# Substitutions in a nanobody against a Paenibacillus S1 motif domain-containing protein

The target was an S1 motif domain-containing protein from Paenibacillus.

Target sequence: MQYIKSLFEDEIYYFELDDQRVAYRQIVIAEGQSKVSIAPDFMLAEKEVDFEPDEQIGLIEFEIIWESAISSYRKQWDYYKQQYLPGDSVTGILRMFYPQGCLIQLNEHVYAIADTTTLPEQMNGQPIGVGLTVTGIVSGYDEQNLWVQLDQCTIHS

Starting nanobody, numbered sequentially along the chain: QVQLVESGGGLVQAGDSLRLSCAASGLISSLKTMGWFRQAPGREREFVASIAIEDGTSYGTDSVKGRFAISRDNAKNTMYLQMNSLKPEDTAVYYCAALSIYSSRDVSVYWGQGTQVTVSS

In silico complex, binder last:
Amino acid sequence: MQYIKSLFEDEIYYFELDDQRVAYRQIVIAEGQSKVSIAPDFMLAEKEVDFEPDEQIGLIEFEIIWESAISSYRKQWDYYKQQYLPGDSVTGILRMFYPQGCLIQLNEHVYAIADTTTLPEQMNGQPIGVGLTVTGIVSGYDEQNLWVQLDQCTIHS
Amino acid sequence: QVQLVESGGGLVQAGDSLRLSCAASGLISSLKTMGWFRQAPGREREFVASIAIEDGTSYGTDSVKGRFAISRDNAKNTMYLQMNSLKPEDTAVYYCAALSIYSSRDVSVYWGQGTQVTVSS
Repeated sequence: MQYIKSLFEDEIYYFELDDQRVAYRQIVIAEGQSKVSIAPDFMLAEKEVDFEPDEQIGLIEFEIIWESAISSYRKQWDYYKQQYLPGDSVTGILRMFYPQGCLIQLNEHVYAIADTTTLPEQMNGQPIGVGLTVTGIVSGYDEQNLWVQLDQCTIHS
Repeated sequence: QVQLVESGGGLVQAGDSLRLSCAASGLISSLKTMGWFRQAPGREREFVASIAIEDGTSYGTDSVKGRFAISRDNAKNTMYLQMNSLKPEDTAVYYCAALSIYSSRDVSVYWGQGTQVTVSS
């Protein structure tokens, strides 16, 4: 992973990028407020990040900024983790495709991540898409993105 | 514009406790978050724990959860890391970090010089 900082107008953009410059995490600081790539903002670059010139930063600089930006969501996250325990079967709606996998909405506030490679490529001759119902087993948590992790997912129409 | 000074490191045995301190001075009114990072020999520096200045919300990584507790004394502008049940794997230089946001275009991260923690078996 590489980490970059970009100043654009009155906004500061921070990105966690892979070798192909695809963004995995994003923070935007504007007008003294932060917006992030996870709930509730879902602010993530959809294409390879091509900002030039960028300032390269380290993982540790990115992490303190990320933790600062998401700290207000951690209290609700701790509460919801108690409702989605490892081994539980849960059902939600596929909402987005991120580089980490499929984002599945479990409730108004909580999302899960599932590896797209564990899902069927098609259903009834149609590609897998947003709006489908997904059932899976809670396997753990992504504490970095505040996502429930799902395994053994099946898709329903 | 913000200076961070760590203290409290030392040599201890496995199972012992230590409390690290990080005193912040200078332009501290813009501090948003403080945190602890550590670097073991031959390894990259890694995140340990953080605390939000506004409301004291804290988070610690899974490897230290339940053993380490981060806290802050607002009156002294000092952050603490209480480290219990120490393991040899916790041996590292521990760094204090602070994030300040002065404006939407001026975001700064400050670092202390680090304090050595050594846990013998």

Nothing here rests on measured binding; every structure and outcome was predicted.

Variant 1. Following V109R, predicted binding to the target was greatly reduced. The binder's Val109, in CDR3, had rested against target Glu61, Ile64 and Ile65, and with arginine there the nanobody could not be placed reliably. A long, charged side chain probably suited this largely hydrophobic patch poorly. The starting sequence remained the working design.

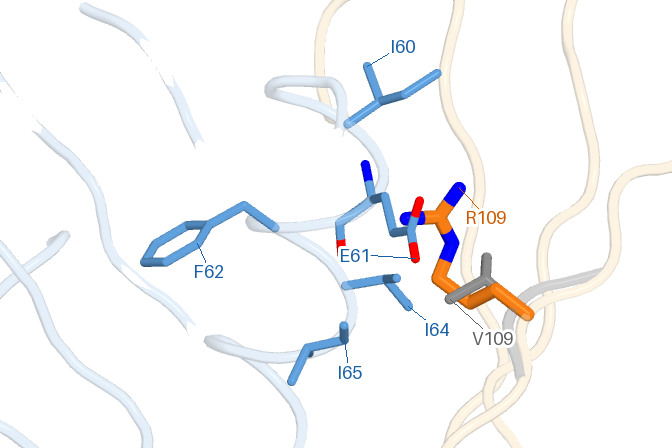
V109R overlaid on the earlier pose near target Glu61, Ile64 and Ile65, with the old side chain gray, the new one orange and target residues blue. Dashes in these pictures mark polar contacts in a single prediction; a bond that most other predictions lack is treated as absent in the text.

Variant 2. Per the model, R105T probably did not alter affinity appreciably. In CDR3, the binder's Arg105 had formed a salt bridge with target Asp10. Threonine gave up the charge pairing but still touched Asp10, suggesting that the bridge was dispensable. The substitution was not kept.

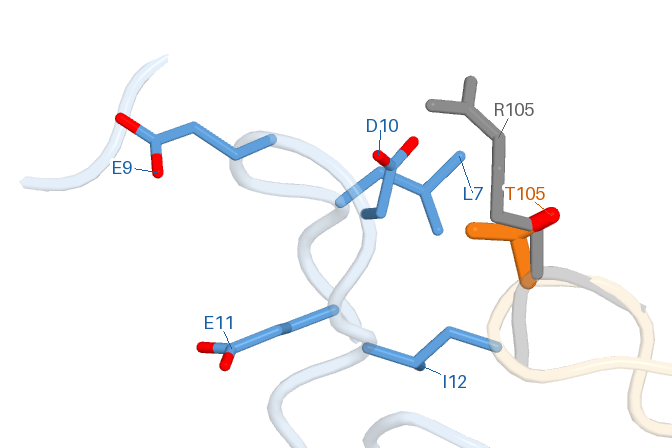
R105T beside target Leu7, Asp10 and Ile12.

Variant 3. The binder with T57Y, Y59R, I101K and R105T was predicted to be a far weaker hit than the working design. No dependable complex emerged. In CDR2, Thr57 had touched target Lys75, and binder Tyr59 had lain against target Glu67, Arg74 and Glu143; CDR3's Ile101 had only grazed target Ile29. An arginine near target Arg74 may have been repelled, but only R105T, harmless alone, had been tested separately.

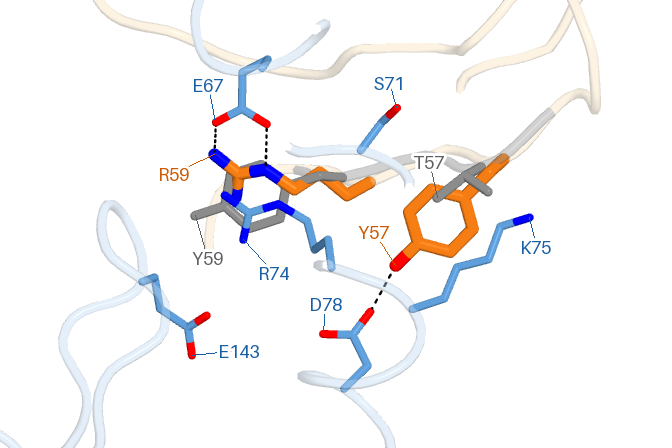
Y59R and T57Y near target Glu67, Arg74, Lys75 and Glu143.

Variant 4. The predicted outcome of G35Y and A52Q for engagement of the target was a large improvement. Gly35 in CDR1 and Ala52 in CDR2 had scarcely reached the target. Binder Tyr35 now packed against target Ile64 and Glu67 and hydrogen-bonded to the Ile64 backbone, while binder Gln52 touched and hydrogen-bonded to target Ser71. Binder Ser50 also gained a hydrogen bond to target Glu67. The larger side chains probably filled empty space along the helix, though their separate shares were unknown. Both entered the working design.

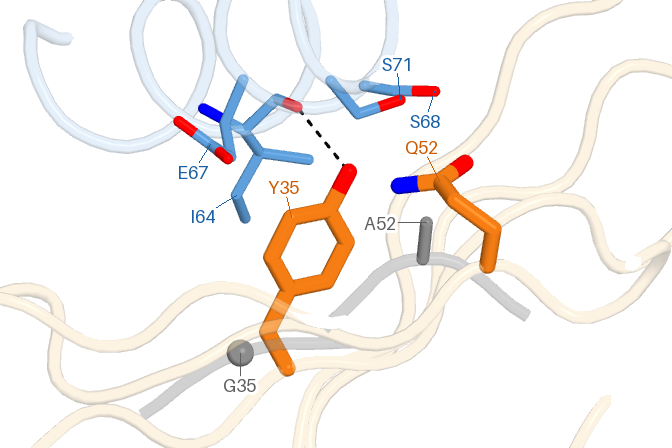
G35Y and A52Q with target Ile64, Glu67, Ser68 and Ser71.

Variant 5. Following Q52K and S104M, modelled binding fell sharply. Binder Gln52 had hydrogen-bonded to target Ser71, and CDR3's Ser104 to the backbone of target Asp10. Methionine's side chain cannot donate such a bond, and lysine put a charge where a neutral amide had been. Either could have mattered, but the variant's placement was too uncertain to tell.

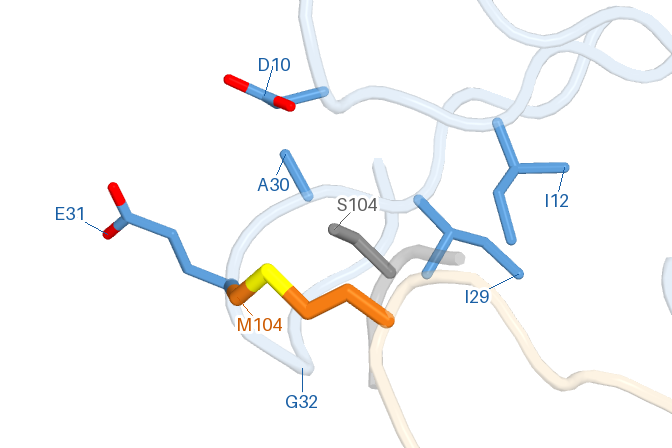
S104M near target Asp10, Ile12 and Ala30.

Variant 6. Per the model, Q52A, I101V, Y102E and S108P together probably lowered affinity greatly. No trustworthy arrangement was found. Alanine could not retain binder Gln52's hydrogen bond to target Ser71. The CDR3 positions had made little or no contact, although proline might have reshaped that loop. The cause was not isolated.

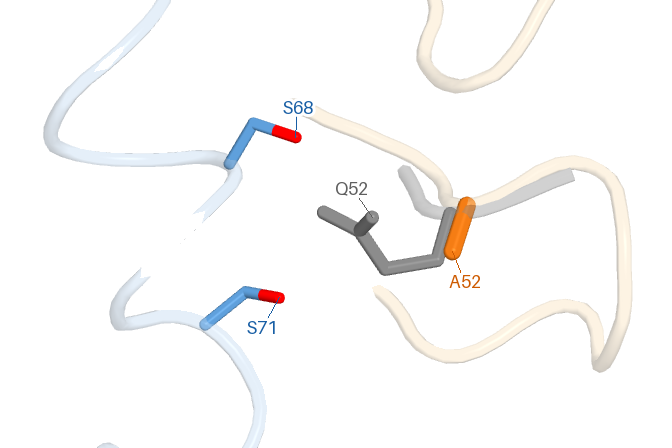
Q52A beside target Ser68 and Ser71.

Variant 7. The binder with T57D was a weaker predicted hit than the working design. Its Thr57 had only brushed target Ser71, whereas aspartate formed a salt bridge with target Lys75. That apparently favorable contact did not explain the loss, and the substitution was set aside.

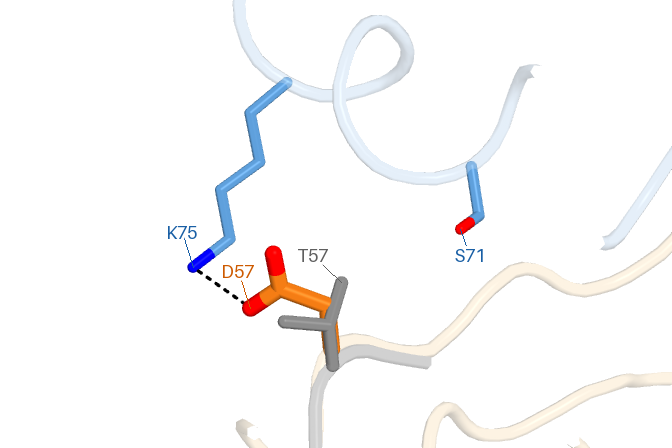
T57D with target Ser71 and Lys75.

Variant 8. The computed outcome of Y35W and Q52S for target engagement was a loss. Tryptophan still lay against target Ile64 and Glu67 but lacked the backbone hydrogen bond, and the shorter serine no longer held target Ser71. Binder Phe47, Ser50 and Tyr59 also lost their contacts with target Glu67, perhaps because the bulkier ring disturbed its neighbors.

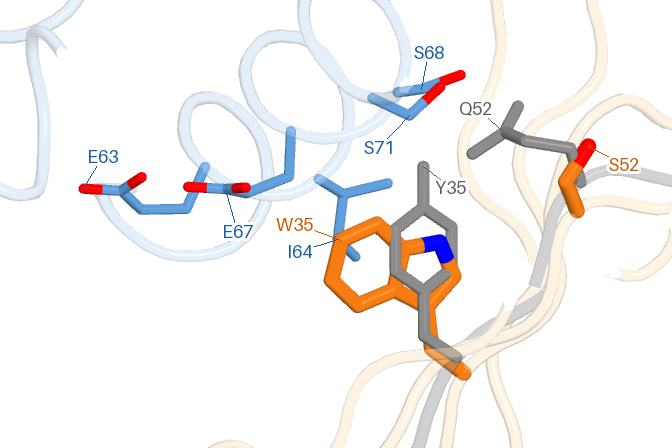
Y35W and Q52S near target Ile64, Glu67 and Ser71.

Variant 9. Following Y102R, predicted binding was enhanced. Neither residue at this CDR3 position touched the target consistently, so the effect appeared indirect. Nearby, binder Ser104 gained packing against target Glu11 and Ile12, and binder Arg105 against target Leu7, while binder Val107 left target Ile12. The loop may have settled differently, or the positive charge may have suited the acidic target. Arg102 joined the working design.

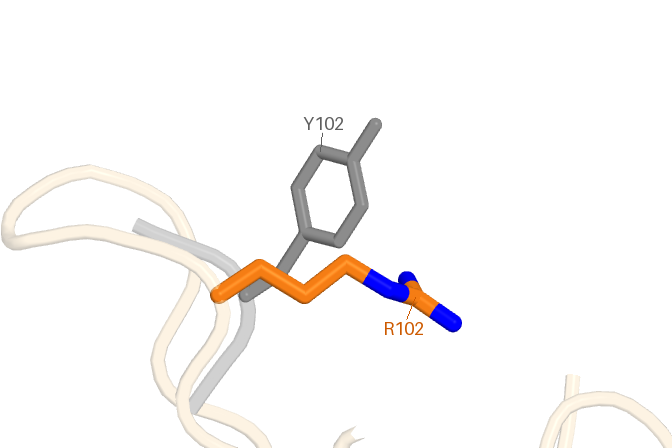
Y102R, with no target residue close enough to be drawn.

Variant 10. Per the model, Y35F with T57D probably left affinity about the same. Phenylalanine preserved the packing against target Ile64 and Glu67 without the backbone hydrogen bond, and binder Ser50 lost its bond to target Glu67. Aspartate again paired with target Lys75. The ring at binder position 35 thus seemed more important than its hydroxyl, although the substitutions could have offset each other. Neither was adopted here.

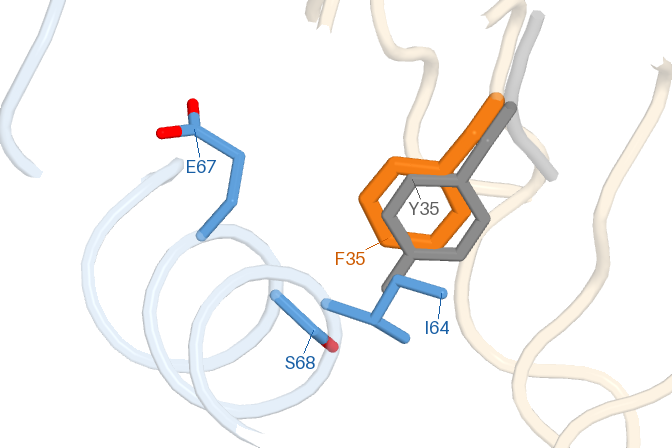
Y35F beside target Ile64, Glu67 and Ser68.

Variant 11. The binder with K32T, S50N, Q52T and R105Y was modelled as a much weaker hit than the working design. Its Asn50 and Thr52 merely grazed target Glu67 and Ser71, where their predecessors had hydrogen-bonded. Binder Tyr105 replaced the salt bridge to target Asp10 with a hydrogen bond and packing, and CDR1 position 32 stayed marginal. The CDR2 losses offered a plausible but unproven explanation.

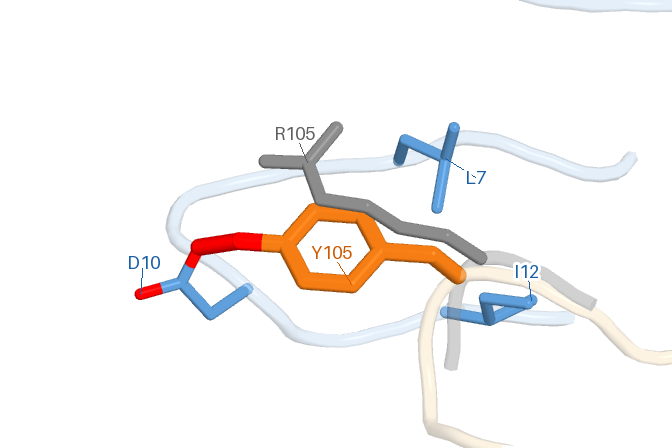
R105Y with target Leu7, Asp10 and Ile12.

Variant 12. The predicted outcome of I28T, Y35G, Q52A and S58T for engagement was a large loss. The nanobody had no well-defined position on the target. Its Ile28 in CDR1 and Ser58 in CDR2 had made no lasting contact, so the likelier cause was stripping away the side chains that had reached target Ile64, Glu67 and Ser71 since variant 4.

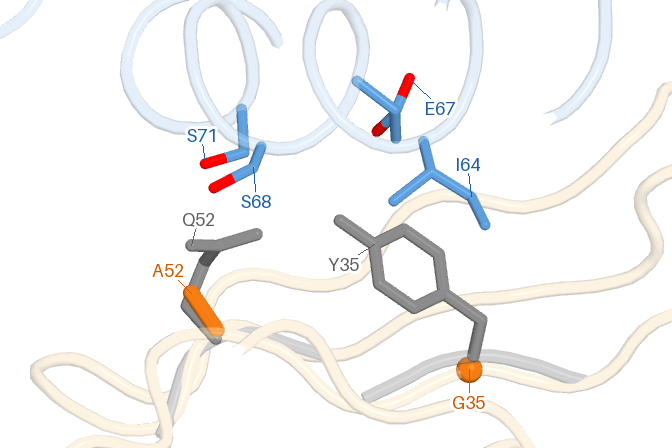
Y35G and Q52A overlaid on the earlier pose near target Ile64, Glu67 and Ser71.

Variant 13. Following Y35R, computed binding was greatly reduced. Arginine kept both the packing and the backbone hydrogen bond at target Ile64 but no longer lay against target Glu67, which also lost its contacts with binder Phe47 and Ser50. Binder Thr33 lost its hydrogen bond to target Ser68. Read alongside variant 10, this suggested that the backbone bond could not stand in for a well-fitting aromatic ring.

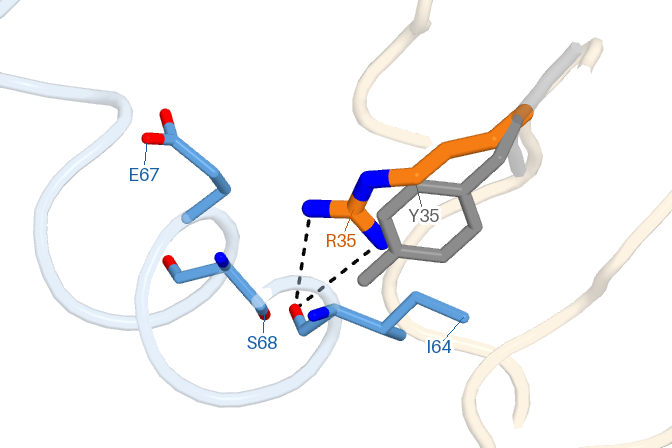
Y35R near target Ile64, Glu67 and Ser68.

Variant 14. Per the model, I28T, S29D, D55T and T57D together probably boosted affinity. Binder Asp57 formed its salt bridge with target Lys75, while CDR1 positions 28 and 29 and CDR2 position 55 had no sustained contact before or after. The same bridge had accompanied a loss in variant 7, so it could not simply take the credit. Removing the binder's nearby Asp55 may have made the new charge easier to accommodate. All four substitutions entered the working design.

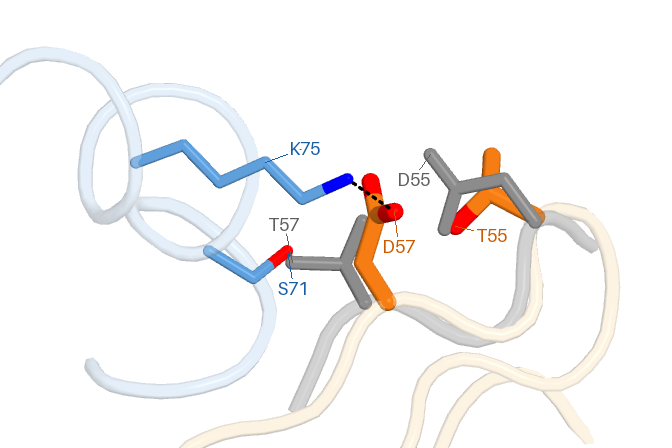
T57D and D55T with target Ser71 and Lys75.

Variant 15. The binder with K32G, T33P, Y35V and L99V was expected to be a weaker hit than the working design. In CDR1, Gly32 made no stable contact, Pro33 touched target Ser68 and Ser71 but lacked threonine's hydrogen bond, and binder Val35 reached target Glu67 but not Ile64. CDR3's Val99 retained leucine's packing against target Ile64 and Ile65, making the CDR1 changes the likelier cause.

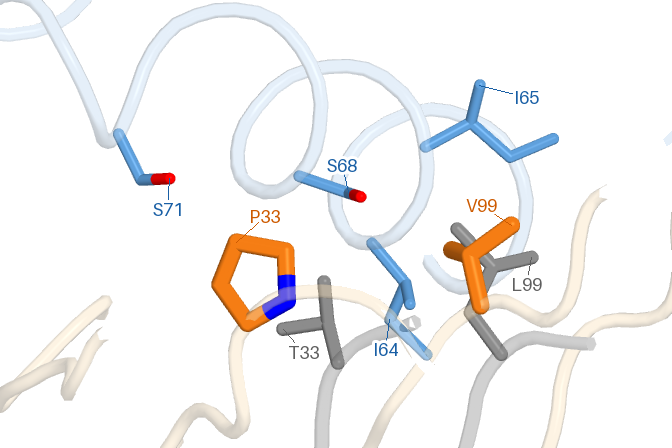
L99V and T33P beside target Ile64, Ile65, Ser68 and Ser71.

Variant 16. The modelled outcome of S50D and L99Y for engagement was a severe loss. No convincing complex was obtained. Aspartate would have put a negative charge beside target Glu67, and tyrosine may have been too large for leucine's place against target Ile64 and Ile65. Either could have been responsible.

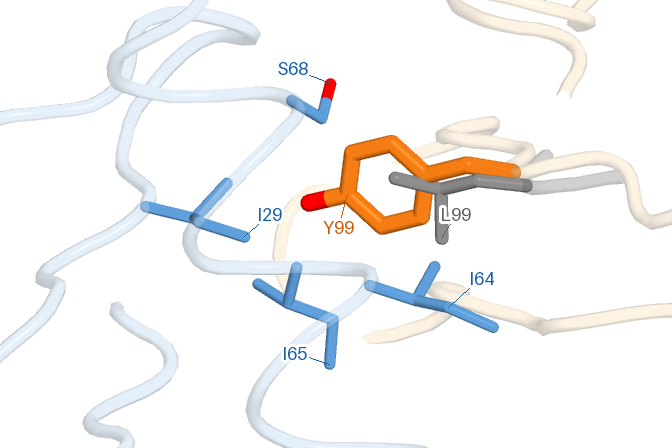
L99Y near target Ile29, Ile64, Ile65 and Ser68.

Variant 17. Following Y35G, Q52A, I101V and S108T, predicted binding dropped steeply. Binder Gly35 and Ala52 hardly reached target Ile64 and Ser71, binder Val101 only skimmed target Ile29 where isoleucine had packed, and binder position 108 remained without regular contact. As in variant 12, small residues facing the helix probably left the interface underfilled.

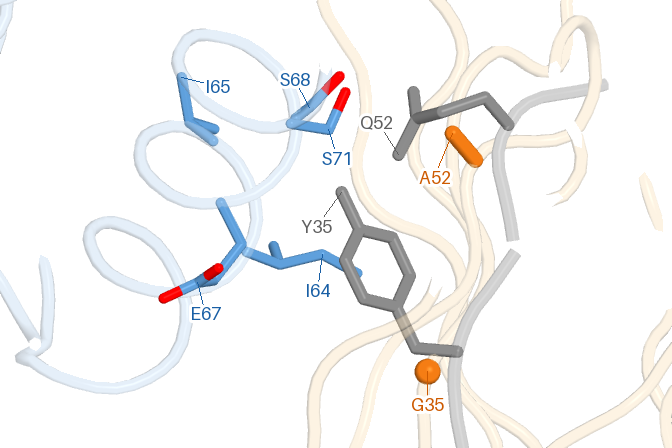
Y35G and Q52A with target Ile64, Glu67 and Ser71.

Variant 18. Per the model, S50K probably lowered affinity greatly. Lysine might have seemed a natural partner for target Glu67, yet it only brushed the residue to which serine had hydrogen-bonded. Binder Thr33 also lost hold of target Ser68, and binder Tyr35 lost its bond to the target Ile64 backbone. Together with the asparagine and aspartate variants, this suggested that binder position 50 had little room beyond a serine.

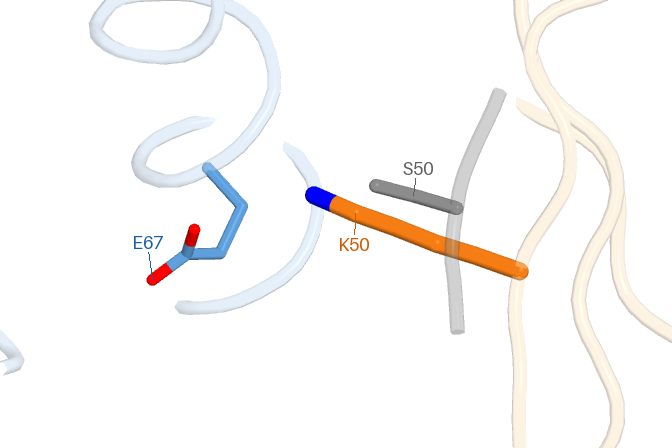
S50K beside target Glu67.

The best design overall was variant 14, which carried I28T, S29D, G35Y, A52Q, D55T, T57D and Y102R. It was predicted to bind far better than the starting nanobody, and its interface was modelled with confidence.

Final sequence: QVQLVESGGGLVQAGDSLRLSCAASGLTDSLKTMYWFRQAPGREREFVASIQIETGDSYGTDSVKGRFAISRDNAKNTMYLQMNSLKPEDTAVYYCAALSIRSSRDVSVYWGQGTQVTVSS

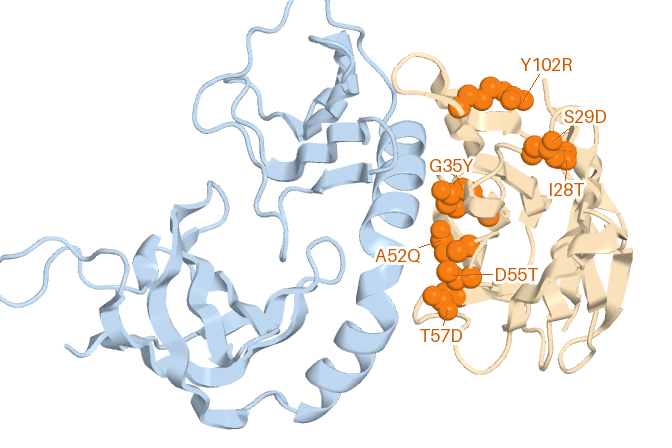
The final complex, with the target pale blue, the binder pale orange and the side chains that differ from the start as orange spheres.

The predictions favored a binder that closely fitted the target's helical surface from Ile60 to Lys75. The largest gain came from pairing Tyr35, whose ring covered target Ile64 and Glu67, with a neutral, polar Gln52 long enough to reach target Ser71. Around these, the binder appeared best served by a small Ser50 facing target Glu67 and a hydrogen-bonding Thr33 facing target Ser68. Its hydrophobic Phe37, Leu99, Val109 and Trp111 covered the patch formed by target Ile60, Ile64 and Ile65, while binder Tyr59 lay against target Glu67 and Arg74, though most of these positions were never tested alone.

At the edges, the predictions favored binder Arg102, apparently indirectly, and Asp57 only in company with Thr28, Asp29 and Thr55. They disfavored shrinking binder positions 35 and 52 together, enlarging position 50, and placing arginine at 35 or 109. Salt bridges alone were a poor guide: losing one to target Asp10 changed little, and gaining one to target Lys75 did not ensure better predicted binding.